Q: The target is the bacillithiol system redox-active protein YtxJ from Bacteroidota.

Target sequence: MDRRDLNEASQLNEIDANSLEGKGVLIFKHSTRCIISKMVWSNLSSDWSNDLEDLPVYFLDLISNRALSQQVAERYGVYHESPQALLIKGGKCVYHDSHHGINHNEIKNLVNA

Starting minibinder: SLDELSPGERVLFFATNRFLARMPPDSPPRRIVREFRRAIAPLRRSGALAGVSERTIRMVVAFVVGKLAHEAAQ

A: Every structure and binding outcome discussed here is a computed prediction, not a measurement.

Q: What does L5S, in the binder's opening loop, do?

A: It scores far below the starting design. L5 rests against target I35 and K38, whereas the serine mutant cannot be placed reliably. A small polar side chain probably cannot cover that nonpolar patch.

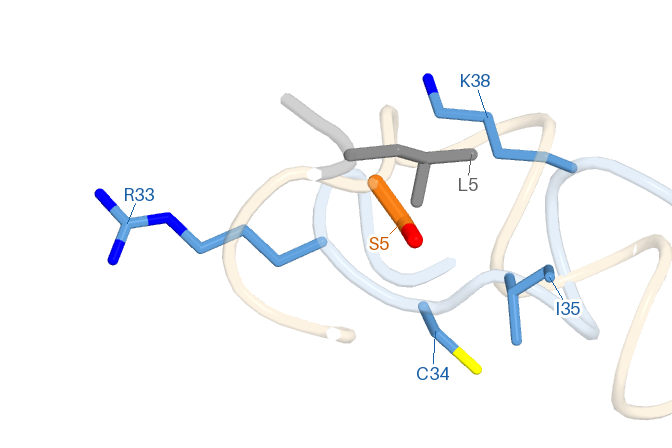
L5S overlaid on the earlier pose, with the old side chain gray, the new one orange, and target residues, including I35 and K38, blue. Dashes in these pictures mark polar contacts in a single prediction; some don't hold up in repeat predictions, and the text doesn't count them.

Q: What about F13Y in helix 1 with T56D in helix 3?

A: Predicted binding is improved, and this mutant becomes the incumbent. The binder shifts: Y13 keeps the ring's contacts with target M39 and S42, leaves I35 and K38, and hydrogen-bonds to N43. D56 sits against target I35, which threonine only grazes. Binder S1 trades its backbone hydrogen bond to target K38 for bonds to S42, S45 and S46. Neither substitution can be credited alone.

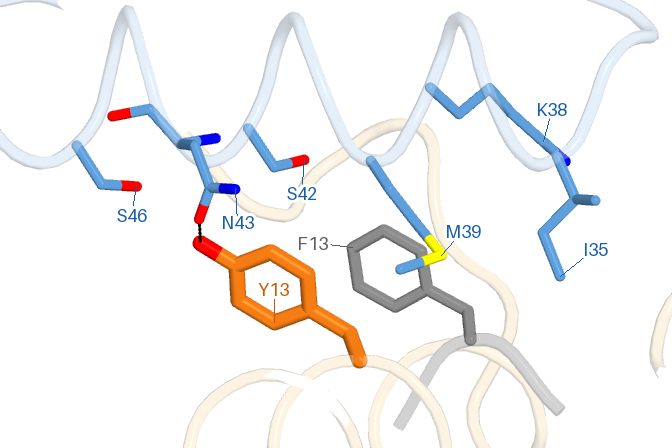
F13Y beside target M39, S42 and N43.

Q: And Y13M with D56A, at the same positions?

A: Predicted affinity is far lower, with no dependable binding mode. Methionine lacks the ring and hydroxyl that meet target M39, S42 and N43, and alanine offers less reach toward I35. Either loss could be responsible.

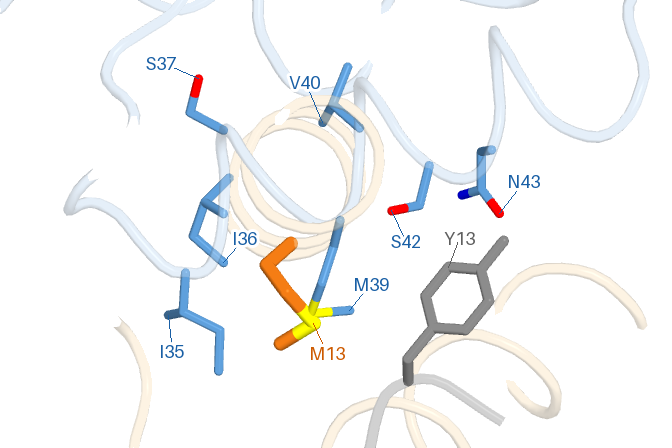
Y13M on the earlier pose, near target M39, S42 and N43.

Q: How does K67E, in helix 3, fare?

A: It is expected to hurt. Lysine hydrogen-bonds to the backbone of target H100; glutamate also touches and hydrogen-bonds to that residue, while binder S1 loses its bond to target S46. The charge reversal may be unfavorable, but the contacts do not clearly explain it.

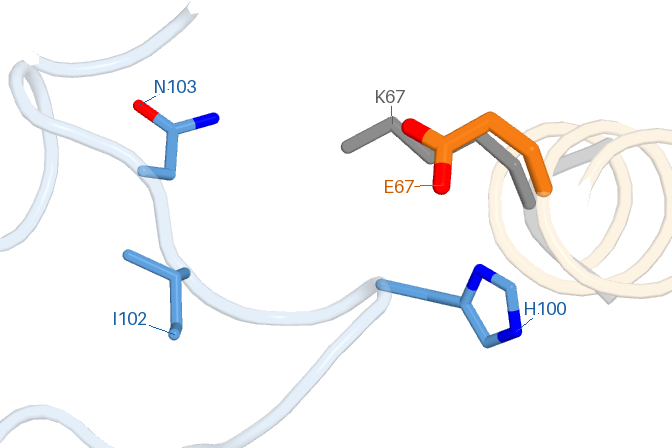
K67E beside target H100 and I102.

Q: Suppose L2Y, N17S and D56I come together?

A: That mutant scores far below the incumbent and has no reliable placement. Binder L2 only brushes the target, but N17, in helix 1, hydrogen-bonds to target N43, and D56 meets I35. Serine may be too short to reach N43, though the effects cannot be separated here.

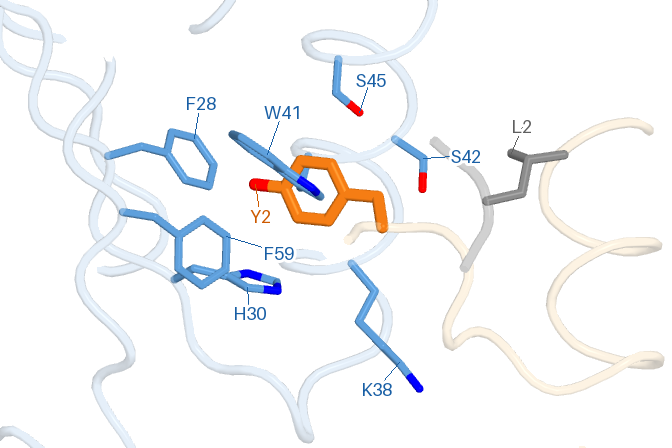
L2Y on the earlier pose, near target W41, S42 and S45.

Q: What if D56I is paired with L12H, in helix 1?

A: Predicted binding is greatly reduced, and the pose is uncertain. Both original residues adjoin target I35, L12 only lightly. A polar histidine might suit that neighbor poorly, but D56I could account for the drop.

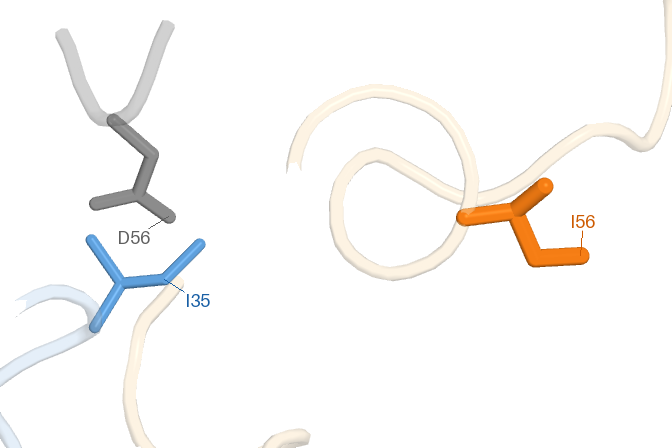
D56I from this pair, overlaid on the earlier pose by target I35.

Q: And D56I alone?

A: It is predicted to be very harmful, so the earlier companion substitutions are not needed for a large drop. Isoleucine looks like a natural partner for target I35, yet no convincing complex forms. Aspartate's charge or shape may matter in a way its contact does not reveal.

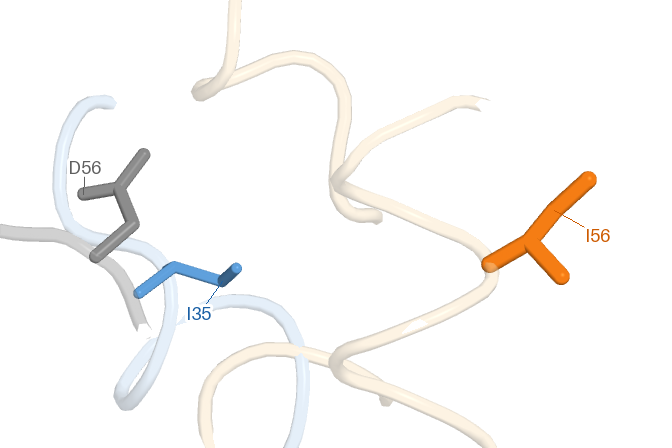
D56I alone on the earlier pose, next to target I35.

Q: What happens with E9P, in helix 1, plus K67E?

A: Predicted affinity is much lower, and the binder finds no settled position. Proline removes E9's salt bridge to target K38 and may distort the helix. That probably adds to the cost of K67E near target H100.

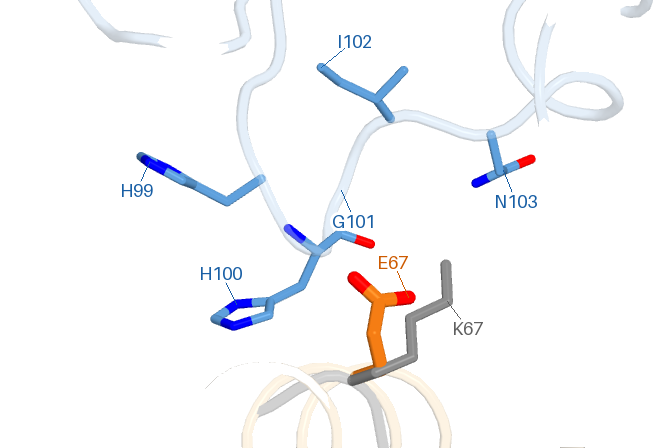
K67E on the earlier pose, near target H99, H100 and G101.

Q: How about E4Q in the opening loop, Y13S, and G66L in helix 3?

A: Together they are expected to hurt badly, leaving no trustworthy pose. Binder E4 hydrogen-bonds to target H30 and K38, Y13 covers M39, and G66 skims H100. Losing the charge, losing the ring or adding bulk could each contribute.

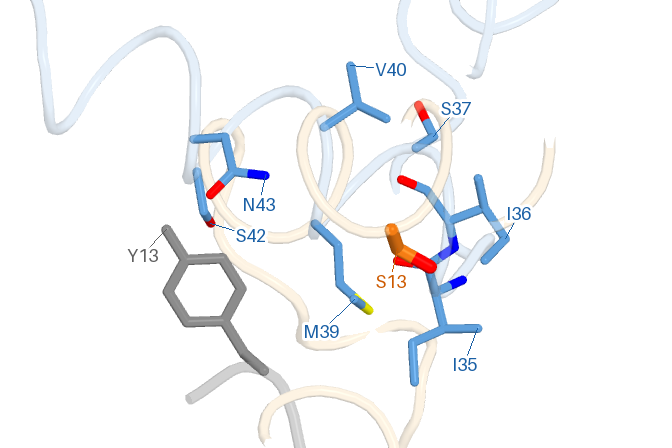
Y13S on the earlier pose, facing target M39, S42 and N43.

Q: What does H70R do, near the end of helix 3?

A: It scores above the incumbent and is carried forward. Histidine only grazes target H100 and G101, while arginine lies against G101 and forms a salt bridge with D97. Its length and positive charge seem to outweigh the hydrogen bonds lost from binder S1 to target S46 and binder K67 to target H100.

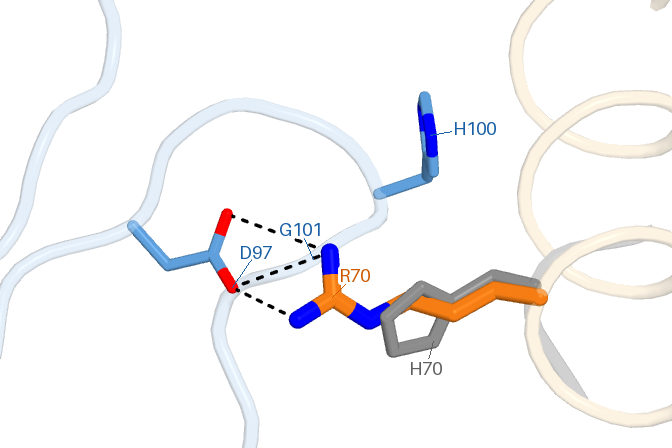
H70R with target D97, H100 and G101.

Q: And E9Y with V60L, in helix 3?

A: Predicted binding is sharply reduced. Y9 still touches target I35 but cannot keep the salt bridge to K38, and binder position 60 moves from target I35 and M39 to I36. The binder shifts, its E4 leaving target H30. Lost charge and extra bulk are both plausible causes.

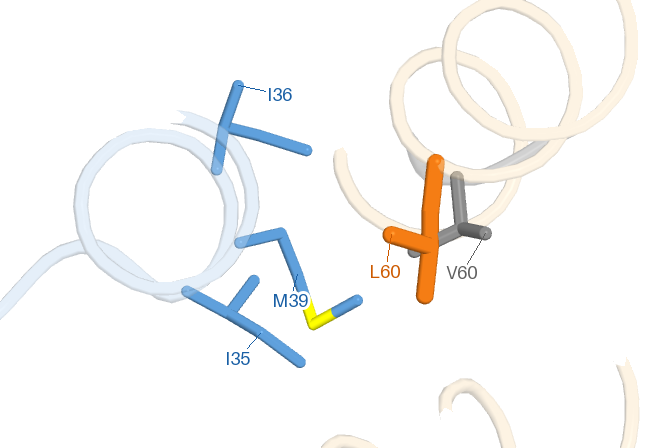
V60L among target I35, I36 and M39.

Q: What about L2A with K67E?

A: The pair scores far below the incumbent. Binder position 2 stays marginal, and E67 hydrogen-bonds to the backbone of target H100, which lysine now only brushes. Binder D3 gains a salt bridge to target R3, but E4 loses its hydrogen bonds to target H30 and K38, which may matter more.

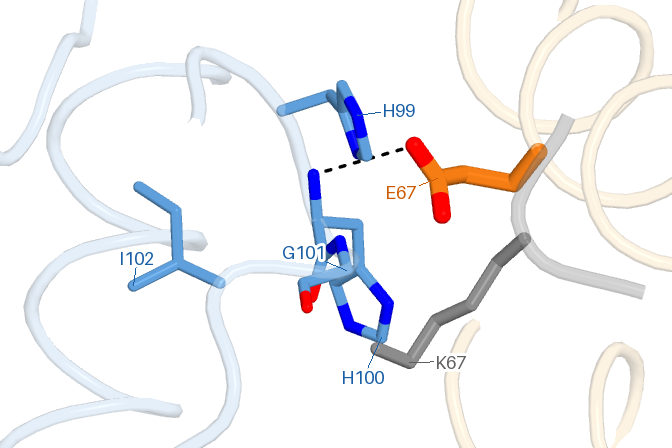
K67E alongside target H99, H100 and I102.

Q: How does D56A fare by itself?

A: It is predicted to be very harmful. Alanine loses the contact with target I35, the pose shifts, and binder E4 swaps target H30 for T32. Taken with D56I, this suggests that aspartate helps set the binder's orientation.

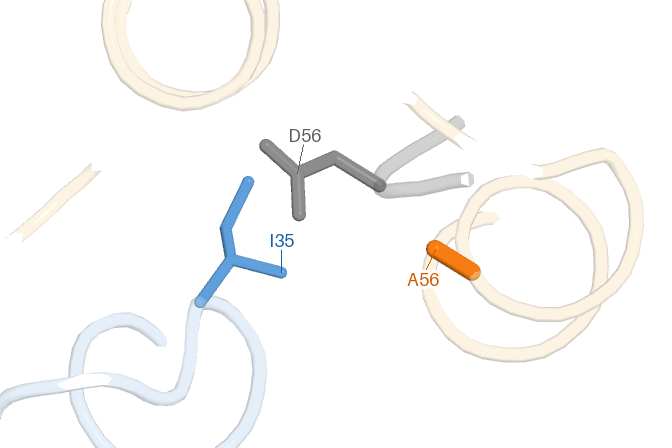
D56A beside target I35.

Q: What if L12I accompanies Y13F?

A: Predicted binding is essentially unchanged, so the incumbent stays. Binder position 12 still just skims target I35. F13 keeps the packing against target M39, S42 and N43 without the hydrogen bonds, suggesting that the ring matters more than the hydroxyl.

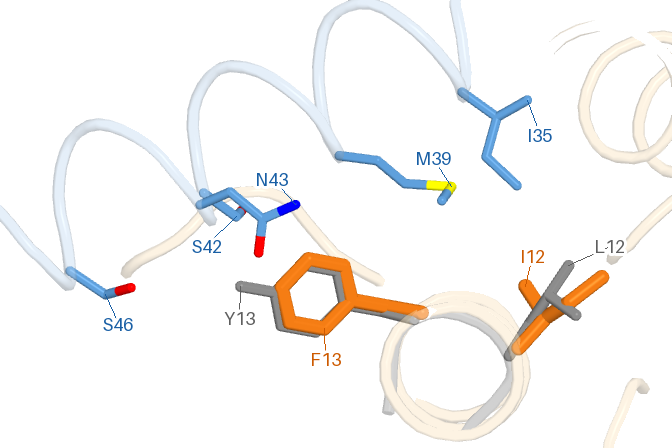
Y13F and L12I with target I35, M39, S42 and N43.

Q: And S1T, at the binder's tip, with R70V?

A: Predicted affinity is lower. T1 loses serine's backbone hydrogen bonds to target S42 and S45. Short, uncharged V70 gives up target D97 and G101 and only brushes H100. The missing salt bridge is a likely contributor, though it is not isolated.

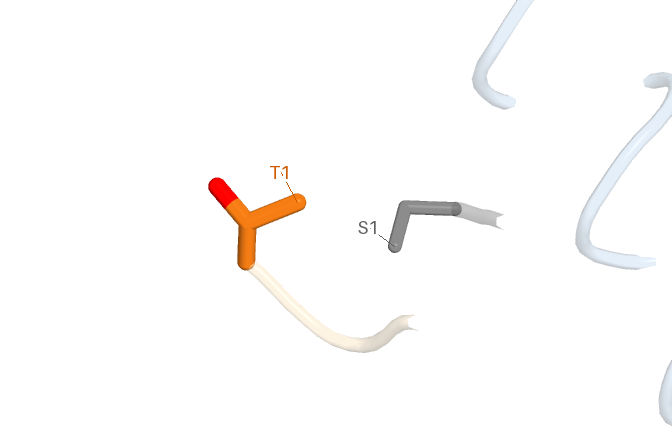
S1T with the old binder laid onto the new pose and no target residue close enough to draw.

Q: What comes of N17S with F63Q, in helix 3?

A: They are expected to hurt greatly. S17 loses the hydrogen bond to target N43. F63 spans target I36, V40, H99 and H100, while glutamine keeps only I36 and H99, and the binder shifts. Its new hydrogen bond to H99 may be poor compensation for an aromatic face.

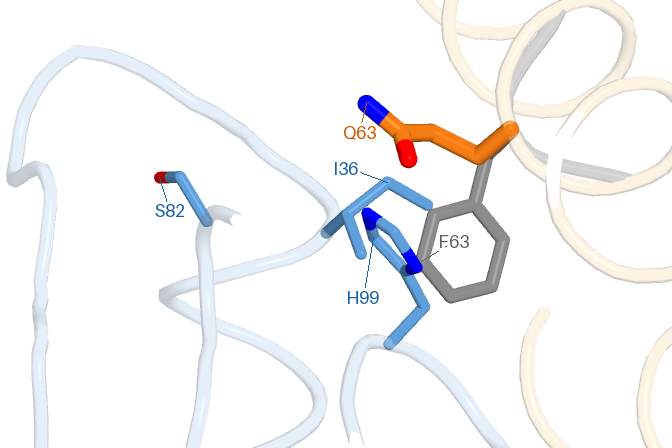
F63Q near target I36 and H99, with the old binder laid onto the new pose.

Q: Does P28D, in the loop after helix 1, change anything?

A: It is predicted to be harmless but is not kept. Neither residue makes lasting contact with the target. Binder R70 gains a salt bridge to target E106, without evident benefit.

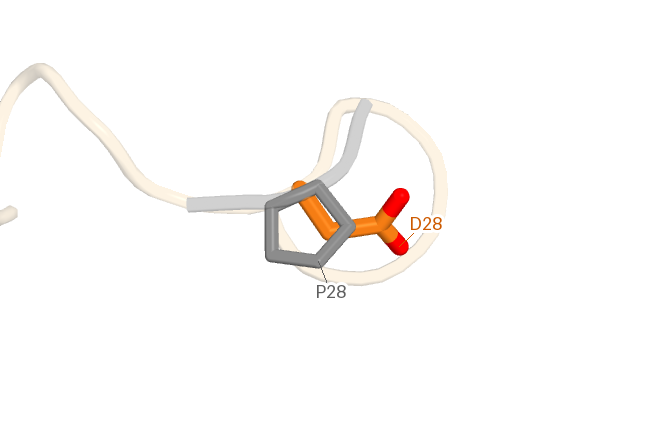
P28D, with no target residue near enough to show.

Q: What about L5F, with R30E in helix 2 and V61T in helix 3?

A: Predicted affinity is higher, and all three are carried forward. Leucine touches only target K38, whereas F5 also covers M39 and S42. Binder Y13 gains a hydrogen bond to target S42, and binder F63 reaches M39. Positions 30 and 61 have no stable target contact before or after, so the larger ring is the likeliest explanation, although no mutant isolates it.

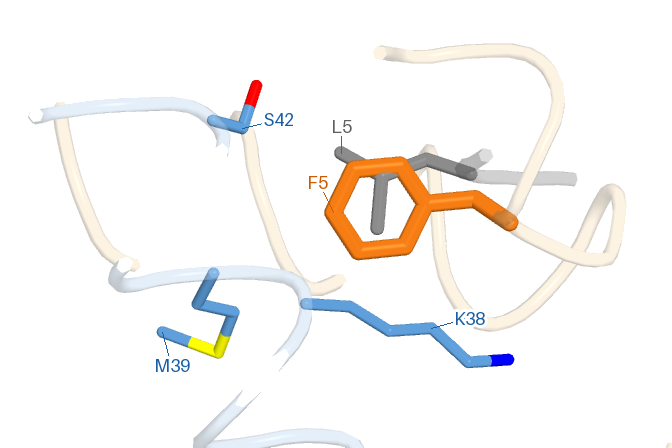
L5F against target K38, M39 and S42.

Q: And P28D with another loop substitution, A50R?

A: The mutant scores about level with the incumbent, which stays. Neither position engages the target with either side chain, consistent with their having little effect.

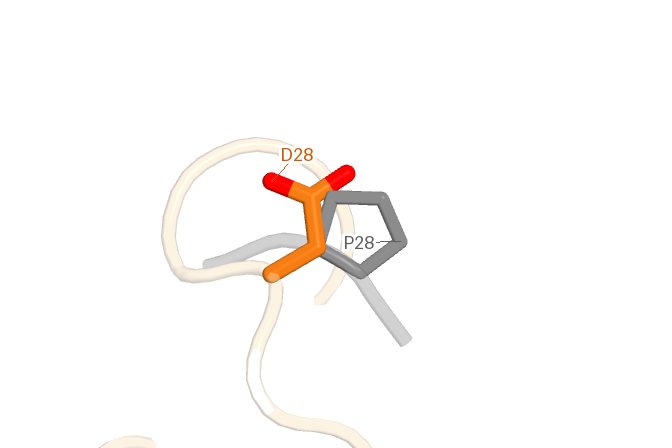
P28D from this pair, with no target residue within drawing range.

Q: Which design is best overall?

A: The one carrying L5F, F13Y, R30E, T56D, V61T and H70R. It scores far above the start, and its interface is predicted with confidence.

Final sequence: SLDEFSPGERVLYFATNRFLARMPPDSPPERIVREFRRAIAPLRRSGALAGVSERDIRMVTAFVVGKLAREAAQ

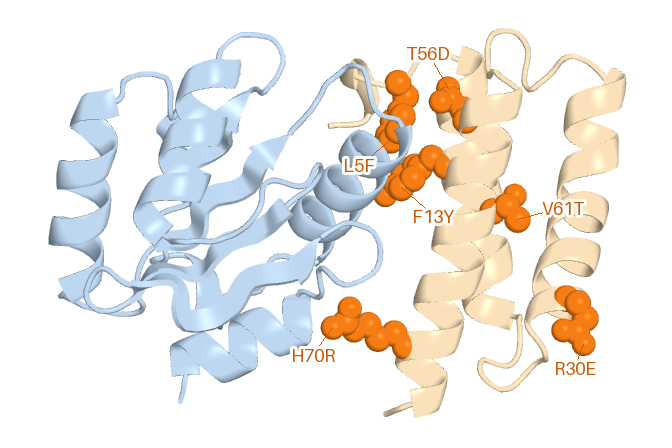
The final complex, with the target pale blue, the binder pale orange, and side chains that differ from the start as orange spheres.

Q: What does this target want from a binder?

A: The predictions favor nonpolar cover for the target helix bearing I35, I36, M39 and V40. It comes from aromatic rings at binder positions 5, 13 and 63, supported by T16, M59 and V60. Around that core they favor polar partners: binder E4 for target H30, E9 for K38, N17 for N43, and a long, positive R70 for D97. At binder position 56 they prefer aspartate to isoleucine or alanine, despite its nonpolar neighbor.

They disfavor serine at binder position 5 and glutamate at 67, along with combinations that remove the ring at 13 or 63 or the salt bridge at 9 or 70. The loop substitutions at 28 and 50 appear tolerated but bring no predicted gain.